A phenylalanine, lying on a β-strand among leucines, lysines and arginines, marks this binding site on a bacterial RelE/StbE family addiction module toxin. The binder is a nanobody whose three variable loops, CDR1, CDR2 and CDR3, all reach the site.

Target sequence: MTVVYLESARKQLKRLDNSIRRRILDYMDEVAQLKNPESRGKMLVGKLHGFWRYRVGDYRILCRINDKALVITVIKLGHRSAVYNA

Starting nanobody: QVQLVESGGGLVQAGGSLRLSCAASGIIDDLIEMGWYRQAPGKERELVAGIEVDFGSTYYADSVKGRFTISRDNAKNTVYLQMNSLKPEDTAVYYCAALDIFGDEPNYWGQGTQVTVSS

Structure prediction before any mutation:
């Protein structure tokens, strides 16, 4: 599958340190090469088809998967800090 | 944190219409989905409709398909539920709910607004 990043996700990636940005980009490229990309992700609650969430460290990555177009669209990133968990 | 405030409930005759609103405020950048649940007396809370925040993809419970429409005003962070062709069985307290990117199920809830449909 091909990975596409929405503008919101691209802006978020630009603000990251190079090492974590590379980890996220490499992770999504690995997911896109899997026979079943869903196997590493979690389907969102409810009945929305094609919405998946992945985890890289403290980051969560929201994606839409279109099996017919063979595209994974990265929608946005979320970051969980120790402050959020307190 | 996120606060949800519902409005628009009331008493209406069967066949009538109501429009519910839910305004989200606070730290809303991590929200990924908003929706409506309802709970009638003596029954479990059930999903009515939901909308994905970024793409606007929607879904509905079978019991309301074709009668209810969920929509979102991105500029105001407000979600609406247009309820048409109301039936007495739609009588319930309607709750706005939201899911952030970290949760597995809705983790923010409004106080609820009563909808009563008389025959």
């Amino acid at each position: 599958m091909t990975v596409v990043y929405l503008e919101s996700a691209r802006k978020q990636l630009k603000r990251l340190d190079n090492s974590i940005r590379r980890r996220i980009l490499d992770y999504m490229d690995e997911v896109a090469q899997l026979k079943n990309p869903e196997s590493r992700g979690k389907m969102l609650v409810g009945k929305l088809h094609g919405f998946w969430r992945y985890r890289v460290g403290d980051y969560r990555i929201l994606c839409r998967i279109n099996d017919k177009a063979l595209v994974i669209t990265v929608i946005k990133l979320g970051h969980r800090s120790a402050v959020y968990n307190a | 944190q996120v606060q949800l405030v519902e409005s628009g409930g009331g008493l209406v005759q069967a066949g009538g219409s109501l429009r519910l609103s839910c305004a989200a405020s606070g730290i809303i950048d991590d929200l990924i989905e908003m929706g409506w649940y309802r709970q009638a007396p003596g029954k479990e809370r059930e999903l009515v409709a939901g909308i994905e925040v970024d793409f606007g993809s929607t879904y509905y419970a079978d019991s309301v398909k074709g009668r209810f429409t969920i929509s979102r005003d991105n500029a105001k962070n407000t979600v609406y539920l247009q309820m048409n062709s109301l039936k007495p069985e739609d009588t319930a307290v309607y709750y706005c709910a939201a899911l952030d990117i970290f949760g597995d199920e809705p983790n923010y809830w409004g106080q609820g607004t009563q909808v009563t449909v008389s025959s």

Residues are numbered sequentially along each chain, without an antibody numbering scheme. Each trial mutates the parent, meaning the best design so far. All structures and binding outcomes here are predictions, with no measurements behind them.

## Trial 1

Q: What happens when Asp29Ser + Asp54Val removes negative charge from CDR1 and CDR2?

A: Computed binding goes down sharply, and the parent stays. In the parent, binder Asp29 makes a backbone hydrogen bond to target Lys76, while binder Asp54 forms a salt bridge with that lysine and rests against target Ile75. The mutant cannot be placed reliably, so losing the charge pair is only a plausible cause.

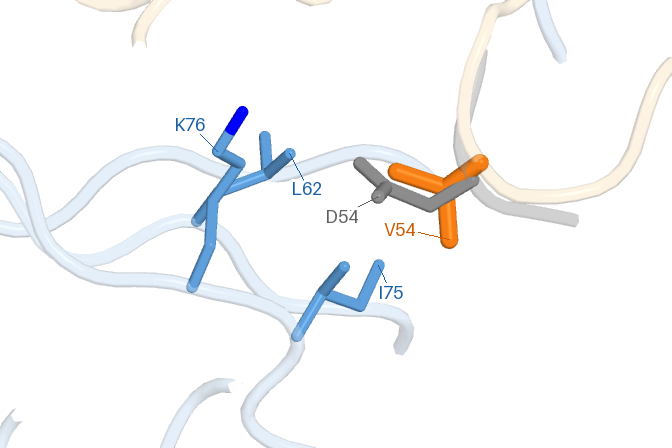
Asp54Val, with the old side chain in gray, the new one in orange, and target Leu62, Ile75 and Lys76 in blue. Each close-up shows one of several predicted models, with close polar atoms joined by dashes; a bond that most other predictions lack is treated as absent in the text.

## Trial 2

Q: How does CDR3 respond to the larger residues of Phe102Trp + Gly103Ala?

A: The pair is predicted to impair binding and is dropped. Binder Phe102 lies against target Arg60, Gly78, His79 and Arg80. Tryptophan keeps those arginines but trades Gly78 and His79 for target Arg55, Asp58 and Tyr59. Both new residues add backbone hydrogen bonds to Arg60, which apparently do not make up for the shift.

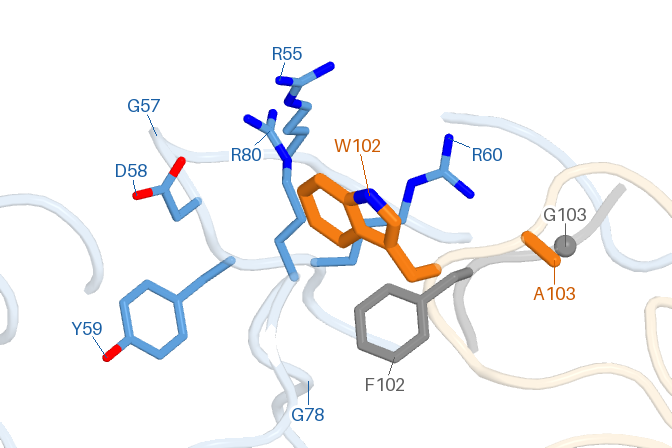
Phe102Trp + Gly103Ala, with target residues including Arg55, Asp58, Arg60 and Arg80.

## Trial 3

Q: Glu52Ile + Ser57Glu moves a negative charge along CDR2. What follows?

A: Computed binding goes up, making this the new parent. Binder Ile52 meets target Leu48 and Phe51 as the glutamate does, but its hydrocarbon side chain probably suits these nonpolar partners better. At binder position 57, a serine that only grazes the target becomes a glutamate that touches Phe51 and forms a salt bridge with target Arg64. Either mutation, or both, could account for the gain.

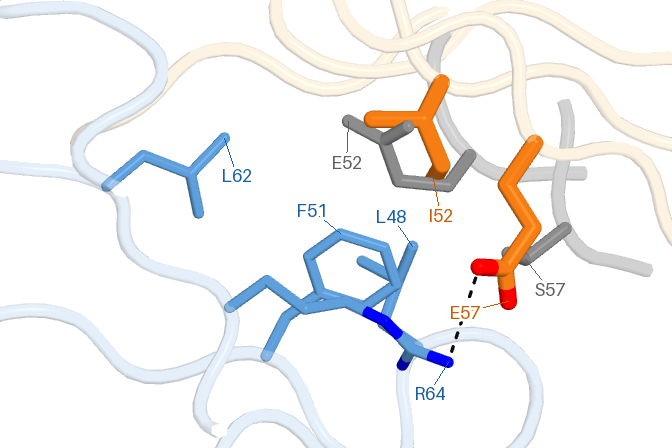
Glu52Ile + Ser57Glu beside target Leu48, Phe51, Leu62 and Arg64.

## Trial 4

Q: What comes of Phe55Lys + Phe102His, which makes CDR2 and CDR3 more polar?

A: The mutant is predicted to bind far more weakly and is discarded. Binder Phe55 contacts target Phe51, Arg64 and Ile75, so lysine would bring positive charge to nonpolar groups and an arginine. Histidine would offer target Arg60 and Arg80 a smaller, more polar ring than binder Phe102 does. With no dependable model of the complex, both explanations remain inferences.

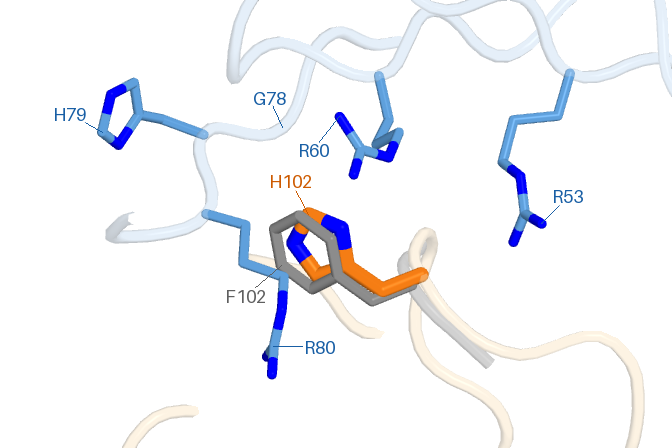
Phe102His among target Arg53, Arg60, Gly78, His79 and Arg80.

## Trial 5

Q: What does Phe102Glu + Pro106Tyr do in CDR3?

A: Computed binding falls steeply, leaving the parent in place. An acid near target Arg60 and Arg80 looks reasonable, but it removes a flat ring that can lie against them. Binder Pro106 only brushes target Lys47, though it may help shape the loop. No convincing bound arrangement emerges to distinguish these possibilities.

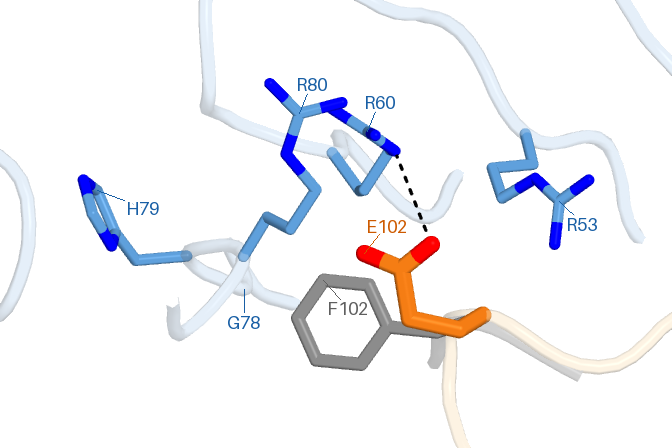
Phe102Glu with target Arg53, Arg60, Gly78, His79 and Arg80.

## Trial 6

Q: How does Leu31Met + Tyr59Phe, in CDR1 and CDR2, compare with the parent?

A: It is predicted to bind more weakly and is not kept. Binder residue 31 retains its backbone hydrogen bond to target Lys76, and binder residue 59 still leans on target Lys47 without its hydroxyl. The contacts do not explain the decline.

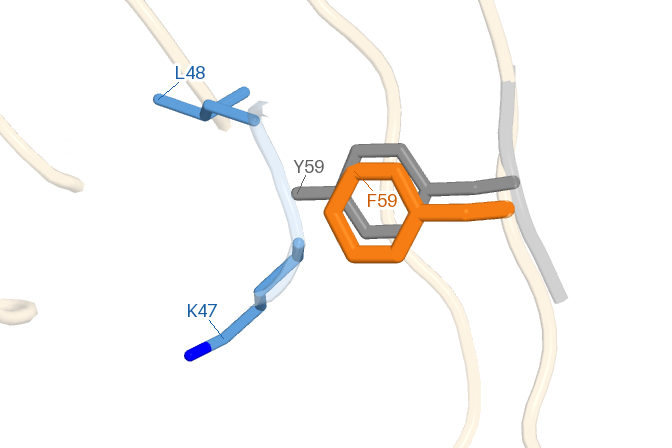
The binder's Tyr59Phe next to target Lys47 and Leu48.

## Trial 7

Q: What is the effect of Ile52Leu + Asp54Tyr + Gly103Asn, spanning CDR2 and CDR3?

A: Computed binding goes down, so the parent stands. Binder Leu52 still meets target Leu48 and Phe51, and binder Asn103 preserves the backbone hydrogen bond to target Arg53. Binder Tyr54 lies against target Ile75 and Lys76 but cannot form the aspartate's salt bridge. Binder Asp30 pairs with Lys76 instead, while binder Leu31 loses its backbone bond to it. This rearrangement may be the cost.

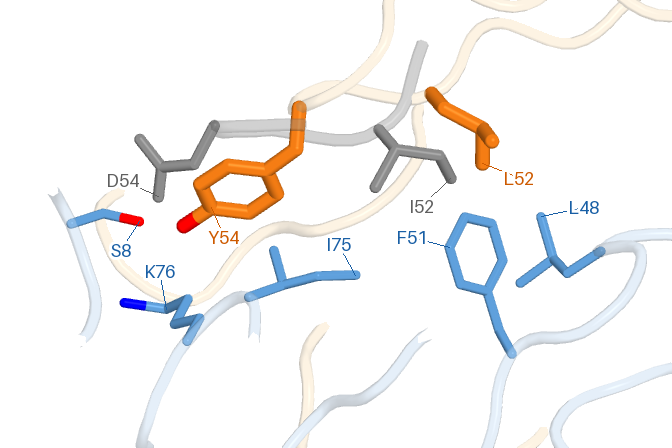
Asp54Tyr + Ile52Leu with target Ser8, Leu48, Phe51, Ile75 and Lys76.

## Trial 8

Q: Asp54Glu + Ile101Val lengthens a CDR2 side chain and shortens one in CDR3. What results?

A: These mutations are predicted to impair binding severely and are rejected. In the parent, binder Asp54 pairs with target Lys76, and binder Ile101 nestles against target Arg60, Leu62, Leu77 and Gly78, with a backbone hydrogen bond to Arg53. Since glutamate keeps the charge, poorer filling by valine is a reasonable suspect, but there is no trustworthy mutant complex to check.

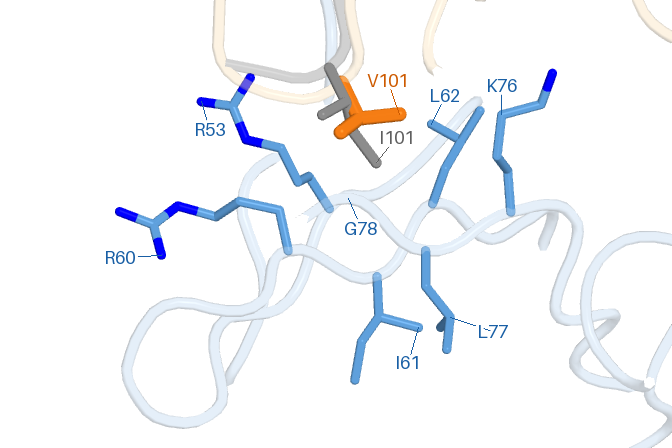
Ile101Val amid target residues including Arg53, Arg60, Leu62, Leu77 and Gly78.

## Trial 9

Q: Where does Asp30Gln + Val53Tyr, in CDR1 and CDR2, take the design?

A: Toward weaker predicted binding, and the parent is retained. Binder Asp30 hardly reaches target Gly78 and His79, whereas glutamine rests on the former and hydrogen bonds to the latter's backbone. Binder residue 53, marginal as valine, finds no lasting partner as tyrosine. Losses elsewhere may outweigh the new bond: binder Ile32 leaves target Lys76, and framework Tyr37 stops hydrogen bonding to target Lys47.

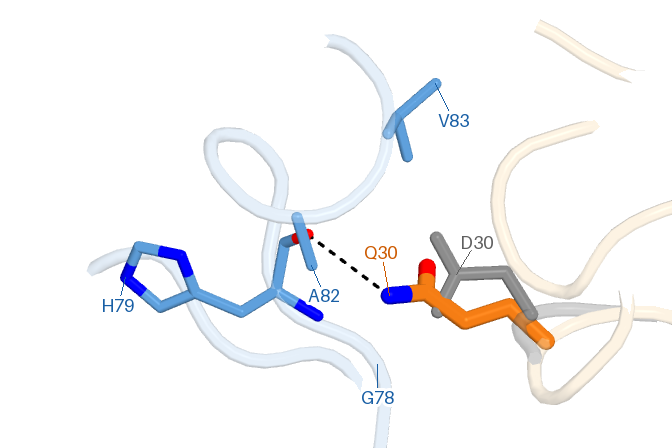
Asp30Gln near target Gly78, His79, Ala82 and Val83.

## Trial 10

Q: What about Phe55Trp + Ile101Thr, a larger ring in CDR2 and a hydroxyl in CDR3?

A: Computed binding goes far down, and neither mutation is kept. Threonine would put a shorter, polar group where binder Ile101 meets target Leu62, and tryptophan may crowd target Phe51, Arg64 and Ile75. The mutant's placement is too uncertain to confirm either idea.

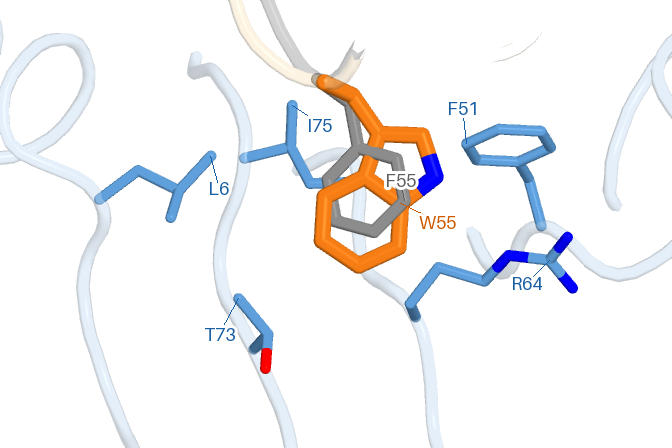
Phe55Trp with target Leu6, Phe51, Arg64, Thr73 and Ile75.

## Trial 11

Q: How does the design fare with Ile32Leu + Gly103Ser, in CDR1 and CDR3?

A: It is predicted to bind more weakly, so the parent remains. Binder Ser103 maintains the backbone hydrogen bond to target Arg53. Binder residue 32 stays on target Leu62 but exchanges Lys76 for Leu48, and binder Phe55 loses touch with target Arg64. Leucine and isoleucine are the same size, so branching may matter here, although the serine could also contribute.

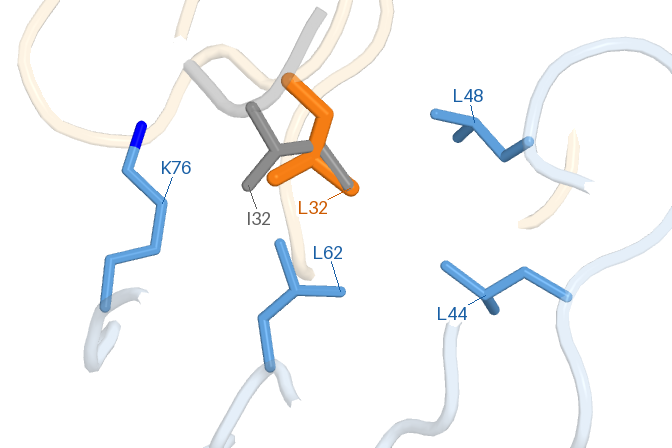
Ile32Leu among target Leu44, Leu48, Leu62 and Lys76.

## Trial 12

Q: Asp30Asn + Phe55Leu takes a charge from CDR1 and a ring from CDR2. What happens?

A: The pair is predicted to improve binding and is carried forward. Binder Asn30 hydrogen bonds to the backbone of target His79, probably because an amide can donate a hydrogen where aspartate cannot. Binder Leu55 keeps target Phe51 and Ile75 and swaps Arg64 for Leu6, giving it wholly nonpolar partners. Binder Asp54 also settles against target Ile75 and Lys76, though binder Leu31 loses its backbone bond to that lysine.

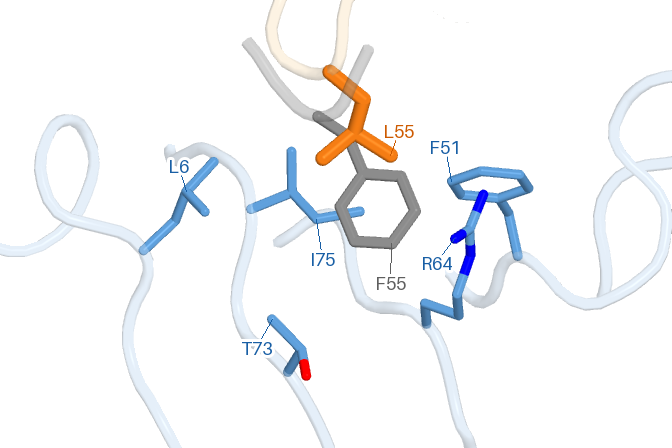
Phe55Leu with target Leu6, Phe51, Arg64, Thr73 and Ile75.

## Trial 13

Q: What does Ile27Tyr + Leu99Gln + Gly103Ala bring to CDR1 and CDR3?

A: This design is predicted to bind more tightly and becomes the parent. Binder residue 27 still rests on target Ala82, residue 99 remains peripheral, and residue 103 keeps its backbone bond to target Arg53. The benefit may be indirect, since binder Ile32, Glu33 and Phe102 pick up target Leu48, Lys47 and Gly78, respectively. Gly103Ala also appears in trial 2, which hints that tryptophan is the problem there.

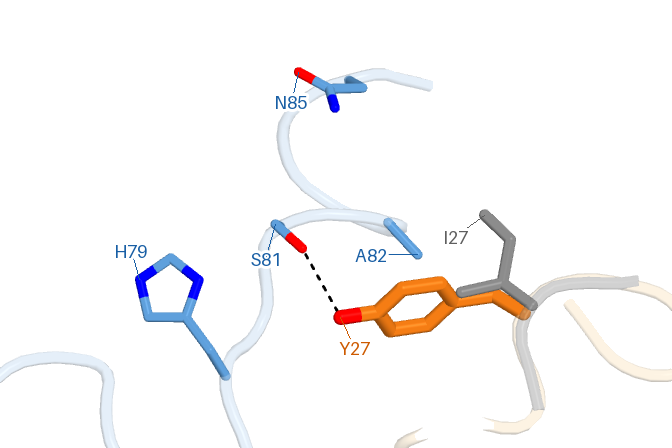
Ile27Tyr beside target His79, Ser81, Ala82 and Asn85.

## Trial 14

Q: Tyr27Ile + Val53Ile + Asp54Glu reverts a CDR1 residue and enlarges two in CDR2. With what result?

A: Computed binding is about unchanged, and the parent stays. Binder Ile27 only skims target Ala82, and binder Ile53, like valine, has no stable partner. Binder Glu54 preserves the salt bridge to target Lys76 and adds a hydrogen bond to target Ser8. Either acid seems acceptable, pointing to Ile101Val as the likelier cause in trial 8.

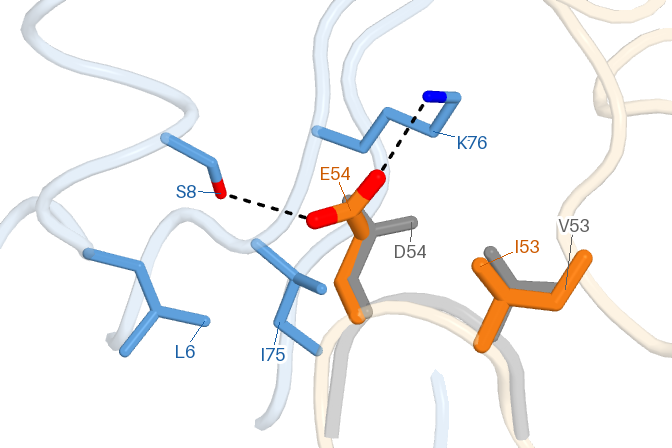
Asp54Glu + Val53Ile with target Leu6, Ser8, Ile75 and Lys76.

## Trial 15

Q: How does CDR1 respond to the aromatic rings of Asp29Trp + Ile32Phe?

A: Computed binding drops sharply, and the mutant is set aside. Binder Trp29 keeps the backbone bond to target Lys76 but removes a nearby negative charge. Binder Phe32 stays on target Leu62 while moving from Leu48 and Lys76 to Leu44 and Phe51. Binder Asn30 loses its bond to target His79, suggesting that the rings disturb the loop's fit.

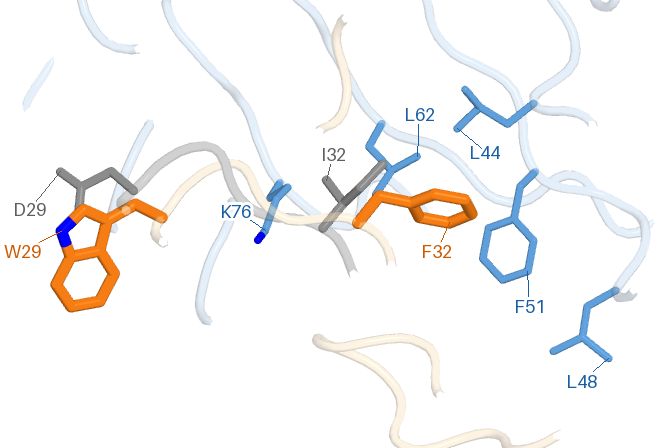
Ile32Phe + Asp29Trp among target Leu44, Leu48, Phe51, Leu62 and Lys76.

## Trial 16

Q: What follows when Tyr27Met + Asp54Phe + Tyr59Ile makes CDR1 and CDR2 less polar?

A: The mutations are predicted to impair binding greatly and are not adopted. Binder Phe54 touches target Lys76 but gives up the salt bridge and the contact with Ile75. Binder Met27 slips off target Ala82, while binder Ile59 still meets target Lys47. The lost charge pair is a likely contributor, consistent with trials 1 and 7.

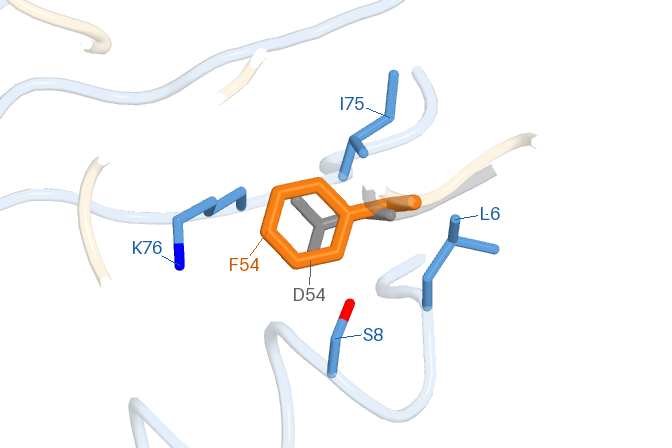
Asp54Phe near target Leu6, Ser8, Ile75 and Lys76.

## Trial 17

Q: What is the outcome of Asp29Gln + Ile32Ser + Tyr59His, across CDR1 and CDR2?

A: The mutant is predicted to bind much more weakly, and the parent holds. Binder Ser32 scarcely reaches target Leu48, Leu62 and Lys76, all of which isoleucine contacts, and binder His59 lets go of target Lys47. Binder Gln29 retains the backbone bond to Lys76, but binder Asn30 again loses target His79. Lost nonpolar contact and lost charge may both matter.

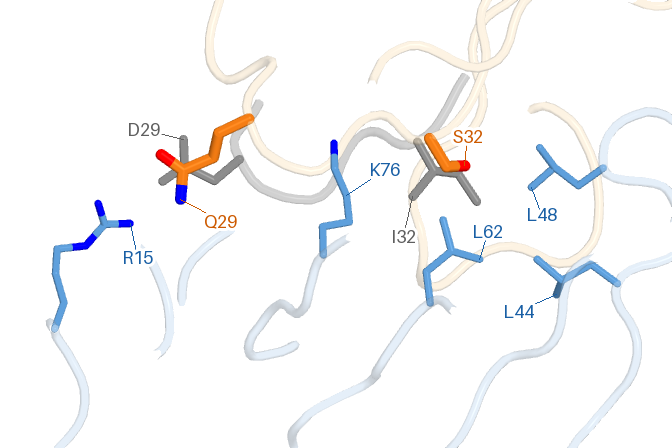
Ile32Ser + Asp29Gln with target residues including Leu48, Leu62 and Lys76.

## What this target wants

The best design comes from trial 13 and is predicted to bind far more tightly than the start. It carries Ile27Tyr + Asp30Asn + Glu52Ile + Phe55Leu + Ser57Glu + Leu99Gln + Gly103Ala.

Final nanobody: QVQLVESGGGLVQAGGSLRLSCAASGYIDNLIEMGWYRQAPGKERELVAGIIVDLGETYYADSVKGRFTISRDNAKNTVYLQMNSLKPEDTAVYYCAAQDIFADEPNYWGQGTQVTVSS

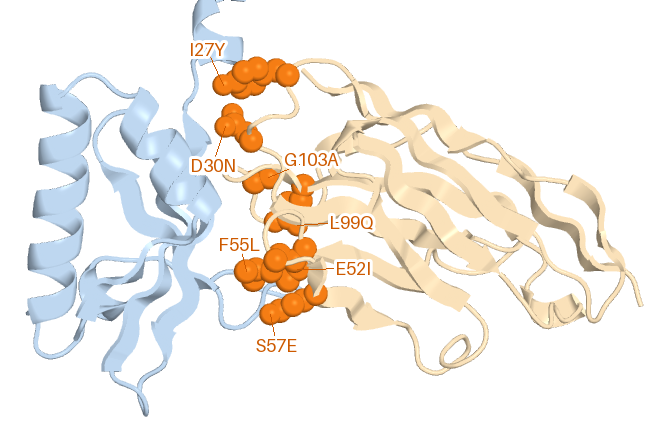
The whole final complex, with the target pale blue, the binder pale orange, and side chains that differ from the start as orange spheres.

The predictions favor acids placed to meet the target's positive charges: Asp or Glu at binder position 54 for target Lys76, binder Glu57 for Arg64, and binder Asp104, never varied, for Lys42 and Arg53. On the nonpolar patch they favor medium aliphatic side chains, with binder Ile32 on target Leu48 and Leu62, Ile52 on target Phe51, and Leu55 on target Leu6, Phe51 and Ile75.

Around target Arg60 and Gly78, the favored designs keep binder Ile101 and Phe102, followed by a small residue whose backbone bonds to target Arg53. Binder Asp29 and Asn30 hold CDR1 to target Lys76 and His79, while binder Tyr37 and Tyr59 engage target Lys47.

Computed binding goes down in every trial that removes the acid at binder position 54 or replaces binder Asp29, Ile32, Tyr59, Ile101 or Phe102, even with a close relative. Because the mutations come in groups, each position's share is an inference, but these are the changes the predictions advise avoiding.